# Redesigning a minibinder against a Spiruromorpha DB domain protein, one round at a time

The target is a domain of unknown function DB domain-containing protein from Spiruromorpha.

Target sequence: MMHMLPYQLLMKNLFNPFLVVAQCCSKEYAECCSESVDFAKPLRCDGMKLETRIDVTLCIQKAMHGEYQSMLNLTDTVCCDVFADDDNDVKEYCLTECITVMQIPTLKNEEKLKRIEECRRINPLYKCFNRCLQWLHNSTEYEPLVFEQECSIKLKMLPGKIYIGPEIE

Starting binder sequence: PPFTPEEQELRRLAMQILESDNEDSADFAIDLLREVFEIDDIREVIRVLKEALDEVDDDQVALALFIRQLIKMMERMAEEMDNQ

A model of the two together, with the target as the first chain:
């Protein structure tokens, strides 16, 4: 349909977020999930365990944007650690922005990547973030990425650890 | 954008249904909304909603209130469309 009638548009605006929450969230987290969806906020519900948070975030992303192979998920947040030891990232602004956008299920991949790339006017470590993502998505076994050799050769990179978990609050 | 008081009440009732212990009410509301989204005739929407209301059990109070309020809103919009 190229054009929706006024009542159809109203119905969708009123209730599409409800349907996403109903599909993806248990009743205990319904209000928290609704807030995340309605206001494009990180999904940070009190008492929600990490495994559930990963599943719910992915569910909301799929319900909002459809399923596709390169969809970012919370386990990719470990790649935000490339910003943790950057001397030029005073007050860890890029680290914080990266972790934050990865937790917002209503953002499309392109929007997440854009905000991460543009957390500073010039962000030379963005290449290392992308390399970490490529490693995660193409690796058949989870081995630590040796960041110093691959990124510090190409960029002014600090040596760093890759966080094992997706969440750094 | 801000919702009117009537729209806010409908959203509140929907959340109350979702948060209730009655999973059948939530499933019913979800299925009903998905069906209604695909209907491009407001008179048929109203008919479907009224038929759905007849199927609601007496103990599904929040669900019944939600459907009644939705019918009321749709009937108002249908009258506005007639008056143009």
């Amino acid at each position: 349909m190229m054009h929706m009638l006024p009542y159809q548009l109203l119905m969708k605006n009123l209730f599409n977020p409800f349907l996403v929450v109903a599909q993806c969230c248990s009743k205990e987290y319904a209000e928290c999930c609704s807030e995340s969806v309605d206001f494009a906020k990180p999904l940070r519900c009190d008492g929600m365990k990490l495994e559930t948070r990963i599943d719910v975030t992915l569910c909301i992303q799929k319900a909002m944007h459809g399923e596709y192979q390169s969809m970012l998920n919370l386990t990719d947040t470990v790649c935000c650690d490339v910003f943790a030891d950057d001397d030029n990232d005073v007050k860890e602004y890029c680290l914080t922005e990266c972790i934050t956008v990865m937790q917002i299920p209503t953002l499309k991949n392109e929007e997440k990547l854009k905000r991460i790339e543009e957390c500073r006017r010039i962000n030379p470590l963005y290449k290392c973030f992308n390399r970490c993502l490529q490693w995660l998505h193409n690796s058949t076994e989870y081995e630590p990425l040796v960041f110093e050799q691959e990124c510090s050769i190409k960029l002014k990179m600090l040596p760093g650890k890759i966080y094992i978990g997706p969440e750094i609050e | 954008p801000p919702f009117t008081p009537e729209e806010q009440e409908l959203r509140r009732l929907a959340m109350q249904i979702l948060e209730s212990d009655n999973e059948d009410s939530a499933d019913f509301a979800i299925d009903l909304l998905r069906e209604v989204f695909e209907i491009d005739d407001i008179r048929e929407v109203i008919r479907v909603l009224k038929e759905a209301l007849d199927e609601v059990d007496d103990d599904q109070v929040a669900l019944a209130l939600f459907i009644r309020q939705l019918i009321k809103m749709m009937e108002r919009m249908a009258e506005e469309m007639d008056n143009q």

Nothing here was measured in a laboratory: the structures are computed, and each effect was called from how a structure prediction model rated the modelled interface.

## Round 1: Ile42 to Val

The replacement was Ile42 to Val, in the binder's helix 3. The calculation found it harmless, with predicted binding about the same as before. Ile42 packed against the target's Tyr7, and Val42 did too. The likely reason is that valine is only slightly smaller and just as greasy, so the contact with the tyrosine survived. With no gain to keep, the starting design remained the best design so far, with Ile42 in place.

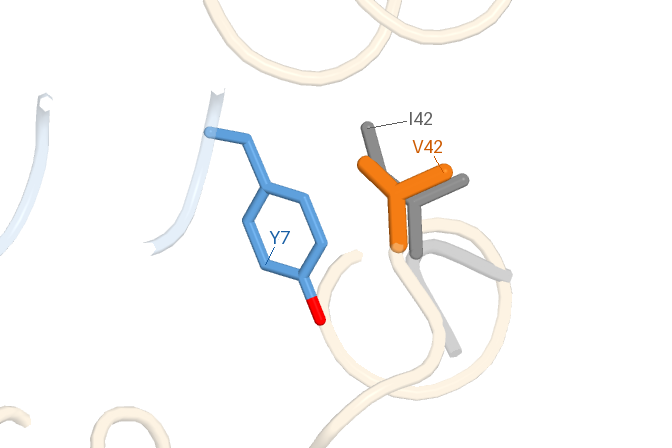
Ile42 to Val on the binder, with the old side chain in gray, the new one in orange and the target's Tyr7 in blue. Dashes in these pictures mark polar contacts in a single prediction; a bond that most other predictions lack is treated as absent in the text.

## Round 2: Leu10 to Glu and Leu33 to Gly

Two replacements were made together: Leu10 to Glu in helix 1 and Leu33 to Gly in helix 2. Predicted binding became far weaker, and neither was kept. In the best design so far, Leu10 packed on the target's Phe15, while Leu33 lay against Phe15, Phe18 and Leu19. The model could not place the altered binder reliably, so its new contacts cannot be read. A plausible reason is the loss of greasy surface facing Phe15 from two sides at once, but this round cannot say which replacement did more harm.

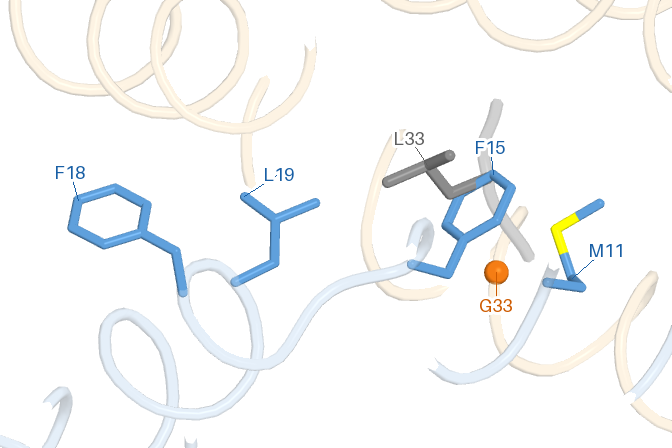
Leu33 to Gly on the binder, with the target's Met11, Phe15, Phe18 and Leu19.

## Round 3: Ala14 to Leu

Here Ala14, in helix 1, was changed to Leu. The calculation strongly disfavored it: the variant was a far poorer predicted binder and was dropped. Ala14 is a small residue that packed on the target's Phe18. Leucine is just as greasy but considerably larger, so the problem was probably size, with too little room for the extra bulk beside Phe18. That remains an inference, because the variant's own position on the target was too uncertain to show any contacts.

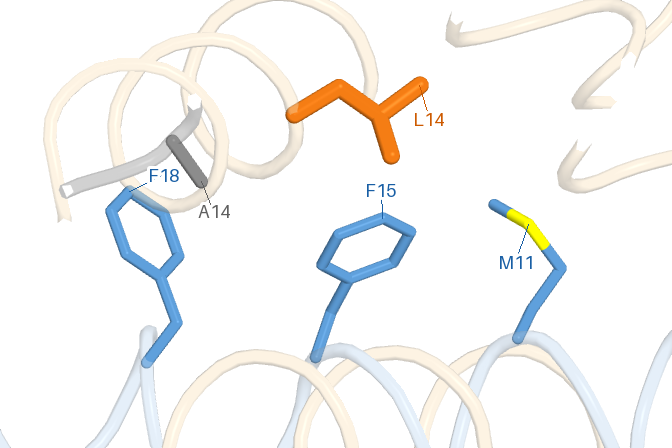
Ala14 to Leu on the binder, with the variant laid onto the earlier design's pose and the target's Met11, Phe15 and Phe18 shown.

## Round 4: Val36 to Leu

Val36, in helix 2, was replaced by Leu. Predicted binding grew stronger, and Leu36 was carried forward as part of the best design so far. Val36 had only grazed the target's Met11, whereas Leu36 packed properly against it. The longer greasy side chain probably reached a greasy neighbor that valine had left partly uncovered.

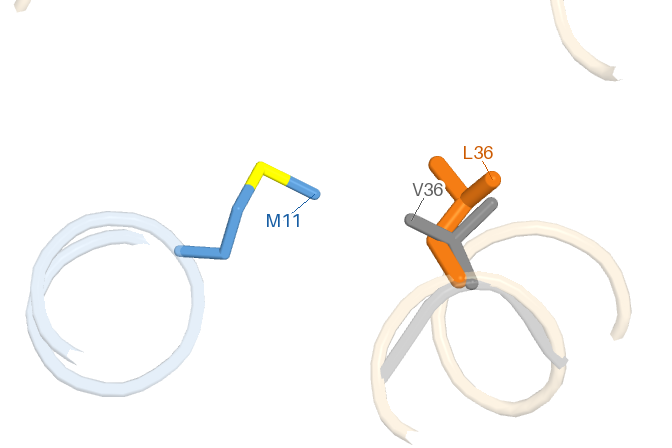
Val36 to Leu on the binder, with the target's Met11.

## Round 5: Arg11 to Tyr and Ile42 to Val

This round paired Arg11 to Tyr in helix 1 with Ile42 to Val in helix 3. The result was a poorer predicted binder, and both replacements were discarded. Arg11 had done three jobs: its side chain hydrogen-bonded to the backbone of the target's Leu14, it packed on Leu14, and it formed a salt bridge with Asp38. Tyr11 packed on Leu14 and Phe18 and hydrogen-bonded to Ser34 and Asp38, but it carries no positive charge to pair with Asp38, which may explain the drop.

Val42 now barely met Tyr7. Elsewhere, the binder lost backbone hydrogen bonds from Ile39 to Gln8 and from Asp41 to Tyr7, along with the packing of Leu70 on Met11. Since Ile42 to Val alone had made little difference in Round 1, suspicion falls on position 11, though the pairing prevents a firm verdict.

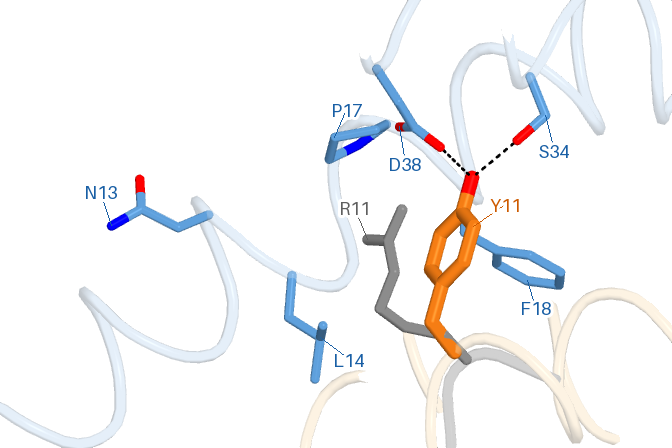
Arg11 to Tyr on the binder, with the target's Asn13, Leu14, Pro17, Phe18, Ser34 and Asp38.

## Round 6: Val45 to Gly

Val45, in helix 3, became Gly, which removed its side chain altogether. The modelled interaction was essentially unchanged, and Val45 was retained. It had packed on the target's Tyr7, while Gly45 made only a passing contact there. Leu36 also lost its packing on Met11, as the binder's Phe3 gained packing on Asn13. The simplest inference is that Val45's greasy contact contributed little to the prediction.

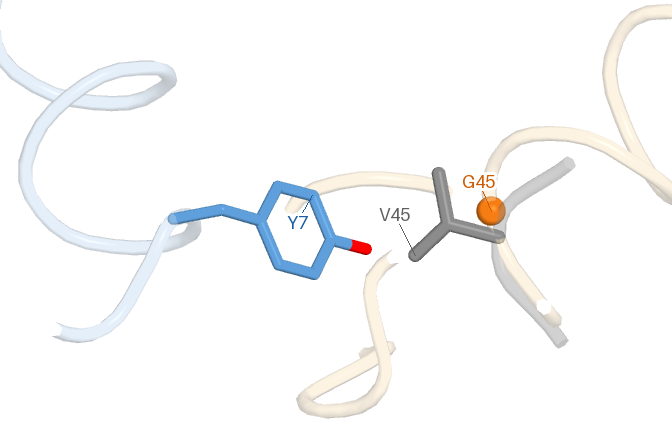
Val45 to Gly on the binder, with the target's Tyr7.

## Round 7: Ala29 to Val and Phe37 to Gln

Two helix 2 residues changed together: Ala29 to Val and Phe37 to Gln. The combination was favored by the calculation, and both replacements were carried forward. Ala29 had no steady contact with the target, and Val29 only brushed Phe18. Phe37 had packed on Met11, Lys12, Phe15 and Leu19; Gln37 sat lightly against Met11, Lys12, Asn16 and Leu19.

Other contacts moved as well. Phe3 gained packing on Asn13, Met15 on Phe18, and Asp40 a backbone hydrogen bond to Tyr7, while Ile30 lost its packing on Phe18. A polar glutamine may simply be more at ease near Lys12 and Asn16 than a phenylalanine. Still, the contacts do not fully explain the gain, and the two replacements were never tested apart.

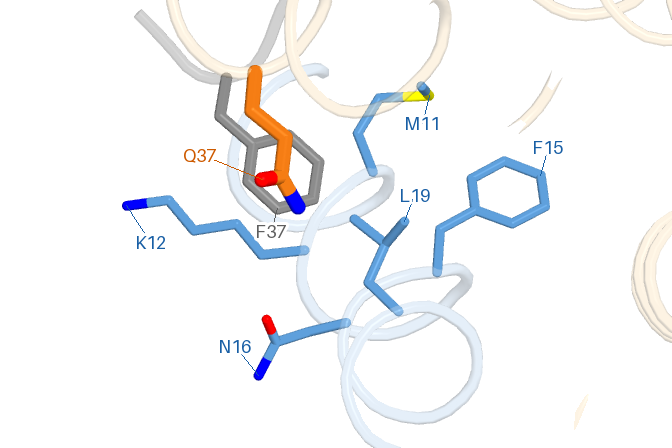
Phe37 to Gln on the binder, with the target's Met11, Lys12, Phe15, Asn16 and Leu19.

## Round 8: Asp40 to Pro

Asp40, in the loop before helix 3, was replaced by Pro. This was predicted to be harmless but no improvement, so Asp40 stayed. Residue 40 met the target through its backbone, which hydrogen-bonded to Tyr7 both before and after. Because that contact does not depend on the side chain, exchanging an acid for a proline probably had little to disturb. The only other shift was new packing of the binder's Glu19 on Ala30.

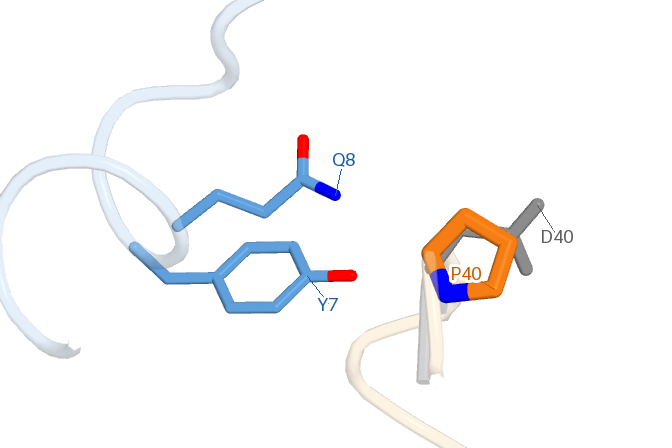
Asp40 to Pro on the binder, with the target's Tyr7 and Gln8.

## Round 9: Leu33 to Ser

Leu33, in helix 2, was changed to Ser, this time with no partner. Predicted binding fell sharply, and Leu33 was kept. The leucine packed on the target's Phe15, Phe18 and Leu19; Ser33 still touched Phe15 and Leu19 but lost Phe18. A small polar side chain is probably a poor substitute among three greasy neighbors.

The rest of the interface shifted too. Phe3 left Asn13 and Leu14 for Phe39, and Glu7 lost Leu14, while Met15 gained packing on Glu31 and Ile17 on Phe18. These new contacts did not rescue the prediction.

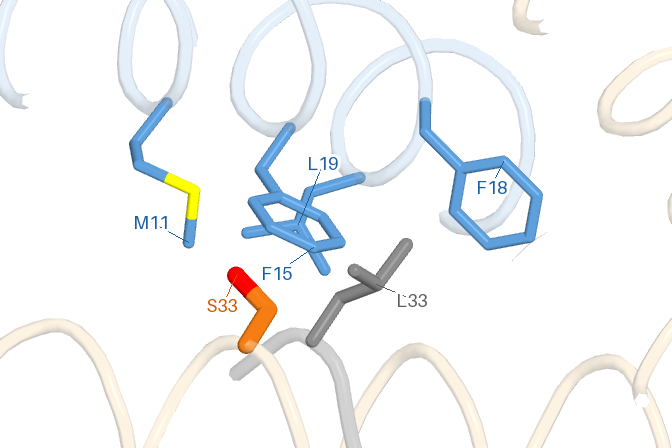
Leu33 to Ser on the binder, with the target's Met11, Phe15, Phe18 and Leu19.

## Round 10: Met15 to Glu

In helix 1, Met15 gave way to Glu. The variant was a poorer predicted binder, and Met15 was kept. The methionine had packed on the target's Phe18, Ala30 and Ser34, whereas Glu15 kept only Phe18. A negative charge is likely to be unwelcome where a greasy side chain had rested on Phe18 and Ala30.

Nearby, Leu18 lost Ala22, Leu33 lost Phe18, and the salt bridge between the binder's Asp21 and the target's Lys27 disappeared. Arg11 did gain packing on Phe18.

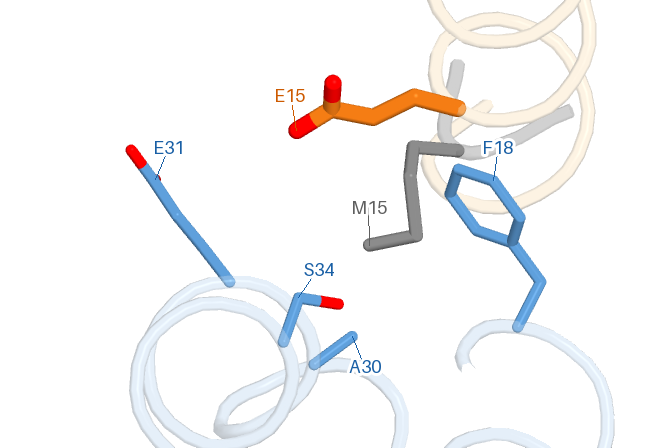
Met15 to Glu on the binder, with the target's Phe18, Ala30, Glu31 and Ser34.

## Round 11: Ile39 to Leu

The loop residue Ile39 was replaced by Leu. The calculation registered no real change, and Ile39 remained. Before and after, the backbone at this position hydrogen-bonded to the target's Tyr7 and Gln8, with no steady side-chain contact. Swapping one greasy side chain for another of the same size probably left that backbone link undisturbed.

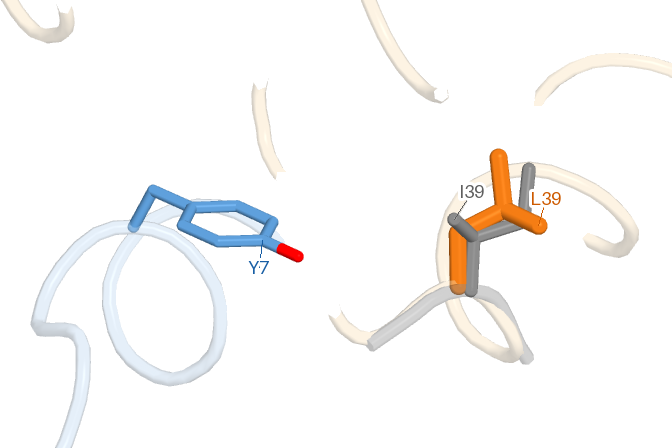
Ile39 to Leu on the binder, with the target's Tyr7.

## Round 12: Arg11 to Phe and Gln84 to Leu

Arg11 to Phe, in helix 1, was combined with Gln84 to Leu at the binder's far end. Together they weakened the modelled interaction, and neither was kept. Phe11 still packed on the target's Leu14 but lost the hydrogen bond to that residue's backbone and the salt bridge with Asp38. A phenylalanine can make neither polar contact, which probably accounts for much of the loss.

Residue 84 had no steady contact with the target in either form, so its share is likely small, though it was not tested alone. Glu7 also lost Leu14 and Leu36 lost Met11, while Gln37 gained packing on Met11.

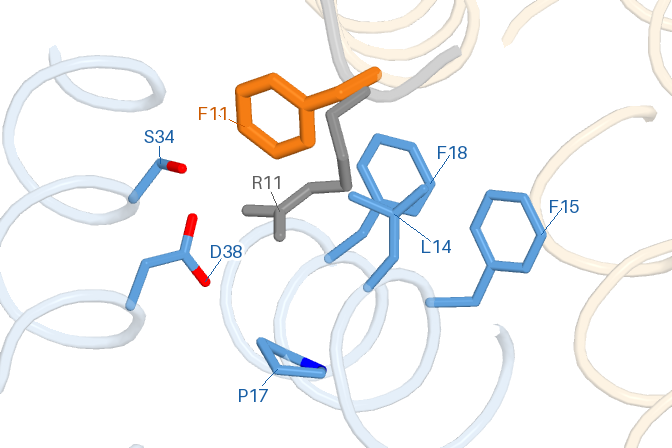
Arg11 to Phe on the binder, with the target's Leu14, Phe15, Pro17, Phe18, Ser34 and Asp38.

## Round 13: Asp21 to Glu

Asp21, in the loop after helix 1, was replaced by Glu, another acid. Predicted binding was about the same, and Asp21 was retained. The aspartate had formed a salt bridge with the target's Lys27, while Glu21 came only loosely near it. Meanwhile the binder's Glu23 formed a salt bridge with the same lysine. One acid probably made up for the other, leaving Lys27 with a negative partner.

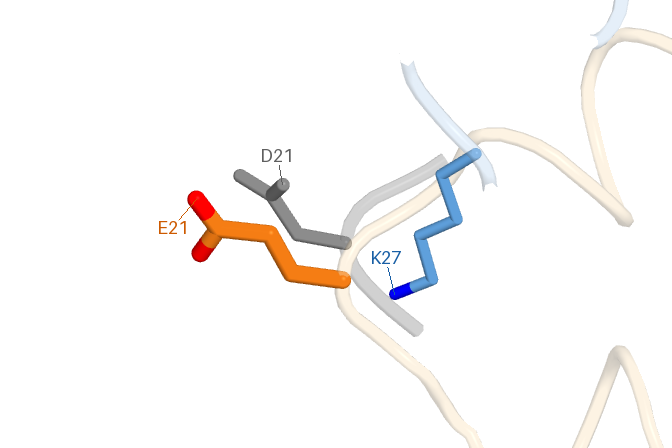
Asp21 to Glu on the binder, with the target's Lys27.

## Round 14: Gln8 to Trp

Gln8, near the start of helix 1, became Trp. This was a better predicted binder, and Trp8 was carried forward. The glutamine had made no steady contact with the target, but the tryptophan packed on Phe39. A large aromatic side chain meeting another aromatic is a reasonable explanation for the gain.

Its surroundings filled in as well: Pro1 packed on Asp38, and Arg11 added packing on Phe18 and a hydrogen bond to Ser34.

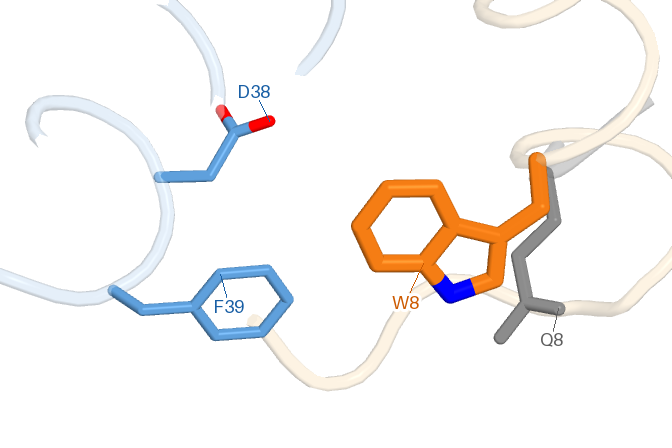
Gln8 to Trp on the binder, with the target's Asp38 and Phe39.

## Round 15: Arg11 to Tyr and Ile39 to Ala

Arg11 to Tyr returned, now alongside Ile39 to Ala in the loop before helix 3. Predicted binding dropped steeply, and both were rejected. Tyr11 packed on the target's Leu14, Phe18 and Asp38 and hydrogen-bonded to Ser34 and Asp38, but lost the bond to Leu14's backbone, the packing on Phe15 and the salt bridge. Once more, the missing positive charge beside Asp38 is a likely contributor.

Ala39 lost the backbone hydrogen bond to Tyr7, Pro1 came away from Asp38 and Phe39, and Glu7 from Leu14. How the damage divides between the two replacements is unknown.

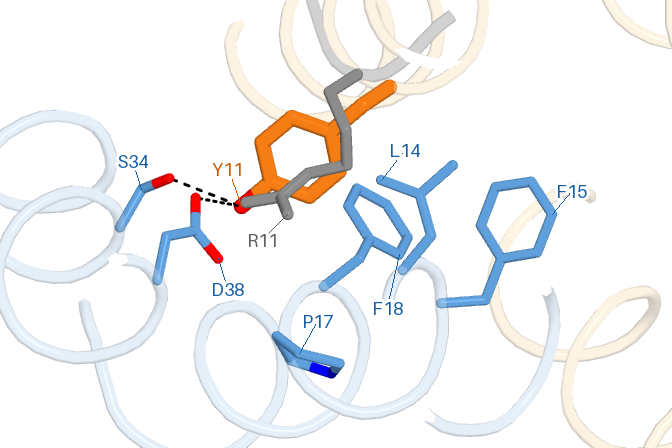
Arg11 to Tyr on the binder, with the target's Leu14, Phe15, Pro17, Phe18, Ser34 and Asp38.

## Round 16: Leu18 to Lys

Leu18, in helix 1, was changed to Lys. It was heavily disfavored by the calculation, and Leu18 stayed. Lys18 still packed on the target's Phe18 and Ala22, just as the leucine had, so the contact list alone does not explain the fall. The probable cost is placing a positive charge against greasy neighbors.

Some contacts elsewhere were lost: Glu7 with Leu10, Arg11's hydrogen bond with Ser34, and Met15 with Ala30. Ile39 gained a backbone hydrogen bond to Gln8.

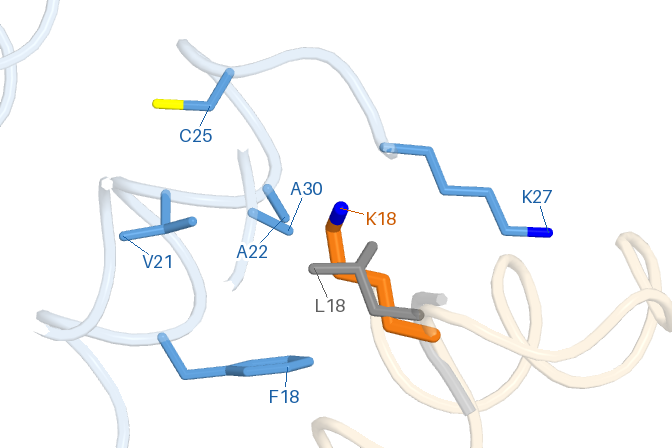
Leu18 to Lys on the binder, with the target's Phe18, Val21, Ala22, Cys25, Lys27 and Ala30.

## The best design overall

The best design overall was the one reached in Round 14. It carries Trp8, Val29, Leu36 and Gln37, and its predicted binding is far stronger than that of the starting design.

Final binder sequence: PPFTPEEWELRRLAMQILESDNEDSADFVIDLLRELQEIDDIREVIRVLKEALDEVDDDQVALALFIRQLIKMMERMAEEMDNQ

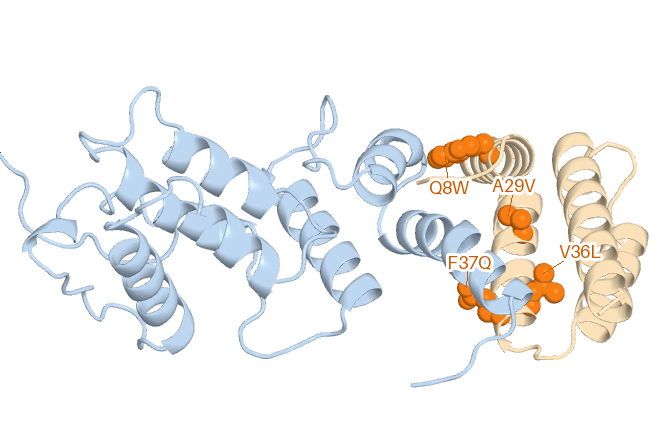
The whole final complex, with the target in pale blue, the binder in pale orange and the side chains that differ from the start as orange spheres.

## What this target wants from a binder

The predictions favor a greasy core built from helices 1 and 2, set against the target's Phe15, Phe18, Leu19 and Ala22. Binder positions 18 and 33 should stay leucine: lysine at the first and serine at the second were each strongly disfavored on their own. Leu10 probably belongs to this core, though it was only tested alongside a change at 33. Position 14 calls for something small, such as alanine, and position 15 for an uncharged, greasy side chain such as methionine.

Around the core, reach and charge matter. Leucine at 36 suits Met11, and tryptophan at 8 suits Phe39. Position 11 appears to need arginine, which can serve both Leu14's backbone and Asp38; tyrosine and phenylalanine there always accompanied weaker predictions, but never without a second replacement. An acid near Lys27 fits, whether aspartate or glutamate at 21. Valine at 29 and glutamine at 37 are favored as a pair, with their separate merits unknown.

The region facing Tyr7 is more forgiving. Positions 42 and 45 tolerated smaller side chains, and 39 and 40 tolerated changes that preserved their backbone hydrogen bonds; alanine at 39 remains unresolved. Above all, the predictions advise against putting charge or small polar groups into the greasy core, or extra bulk at position 14.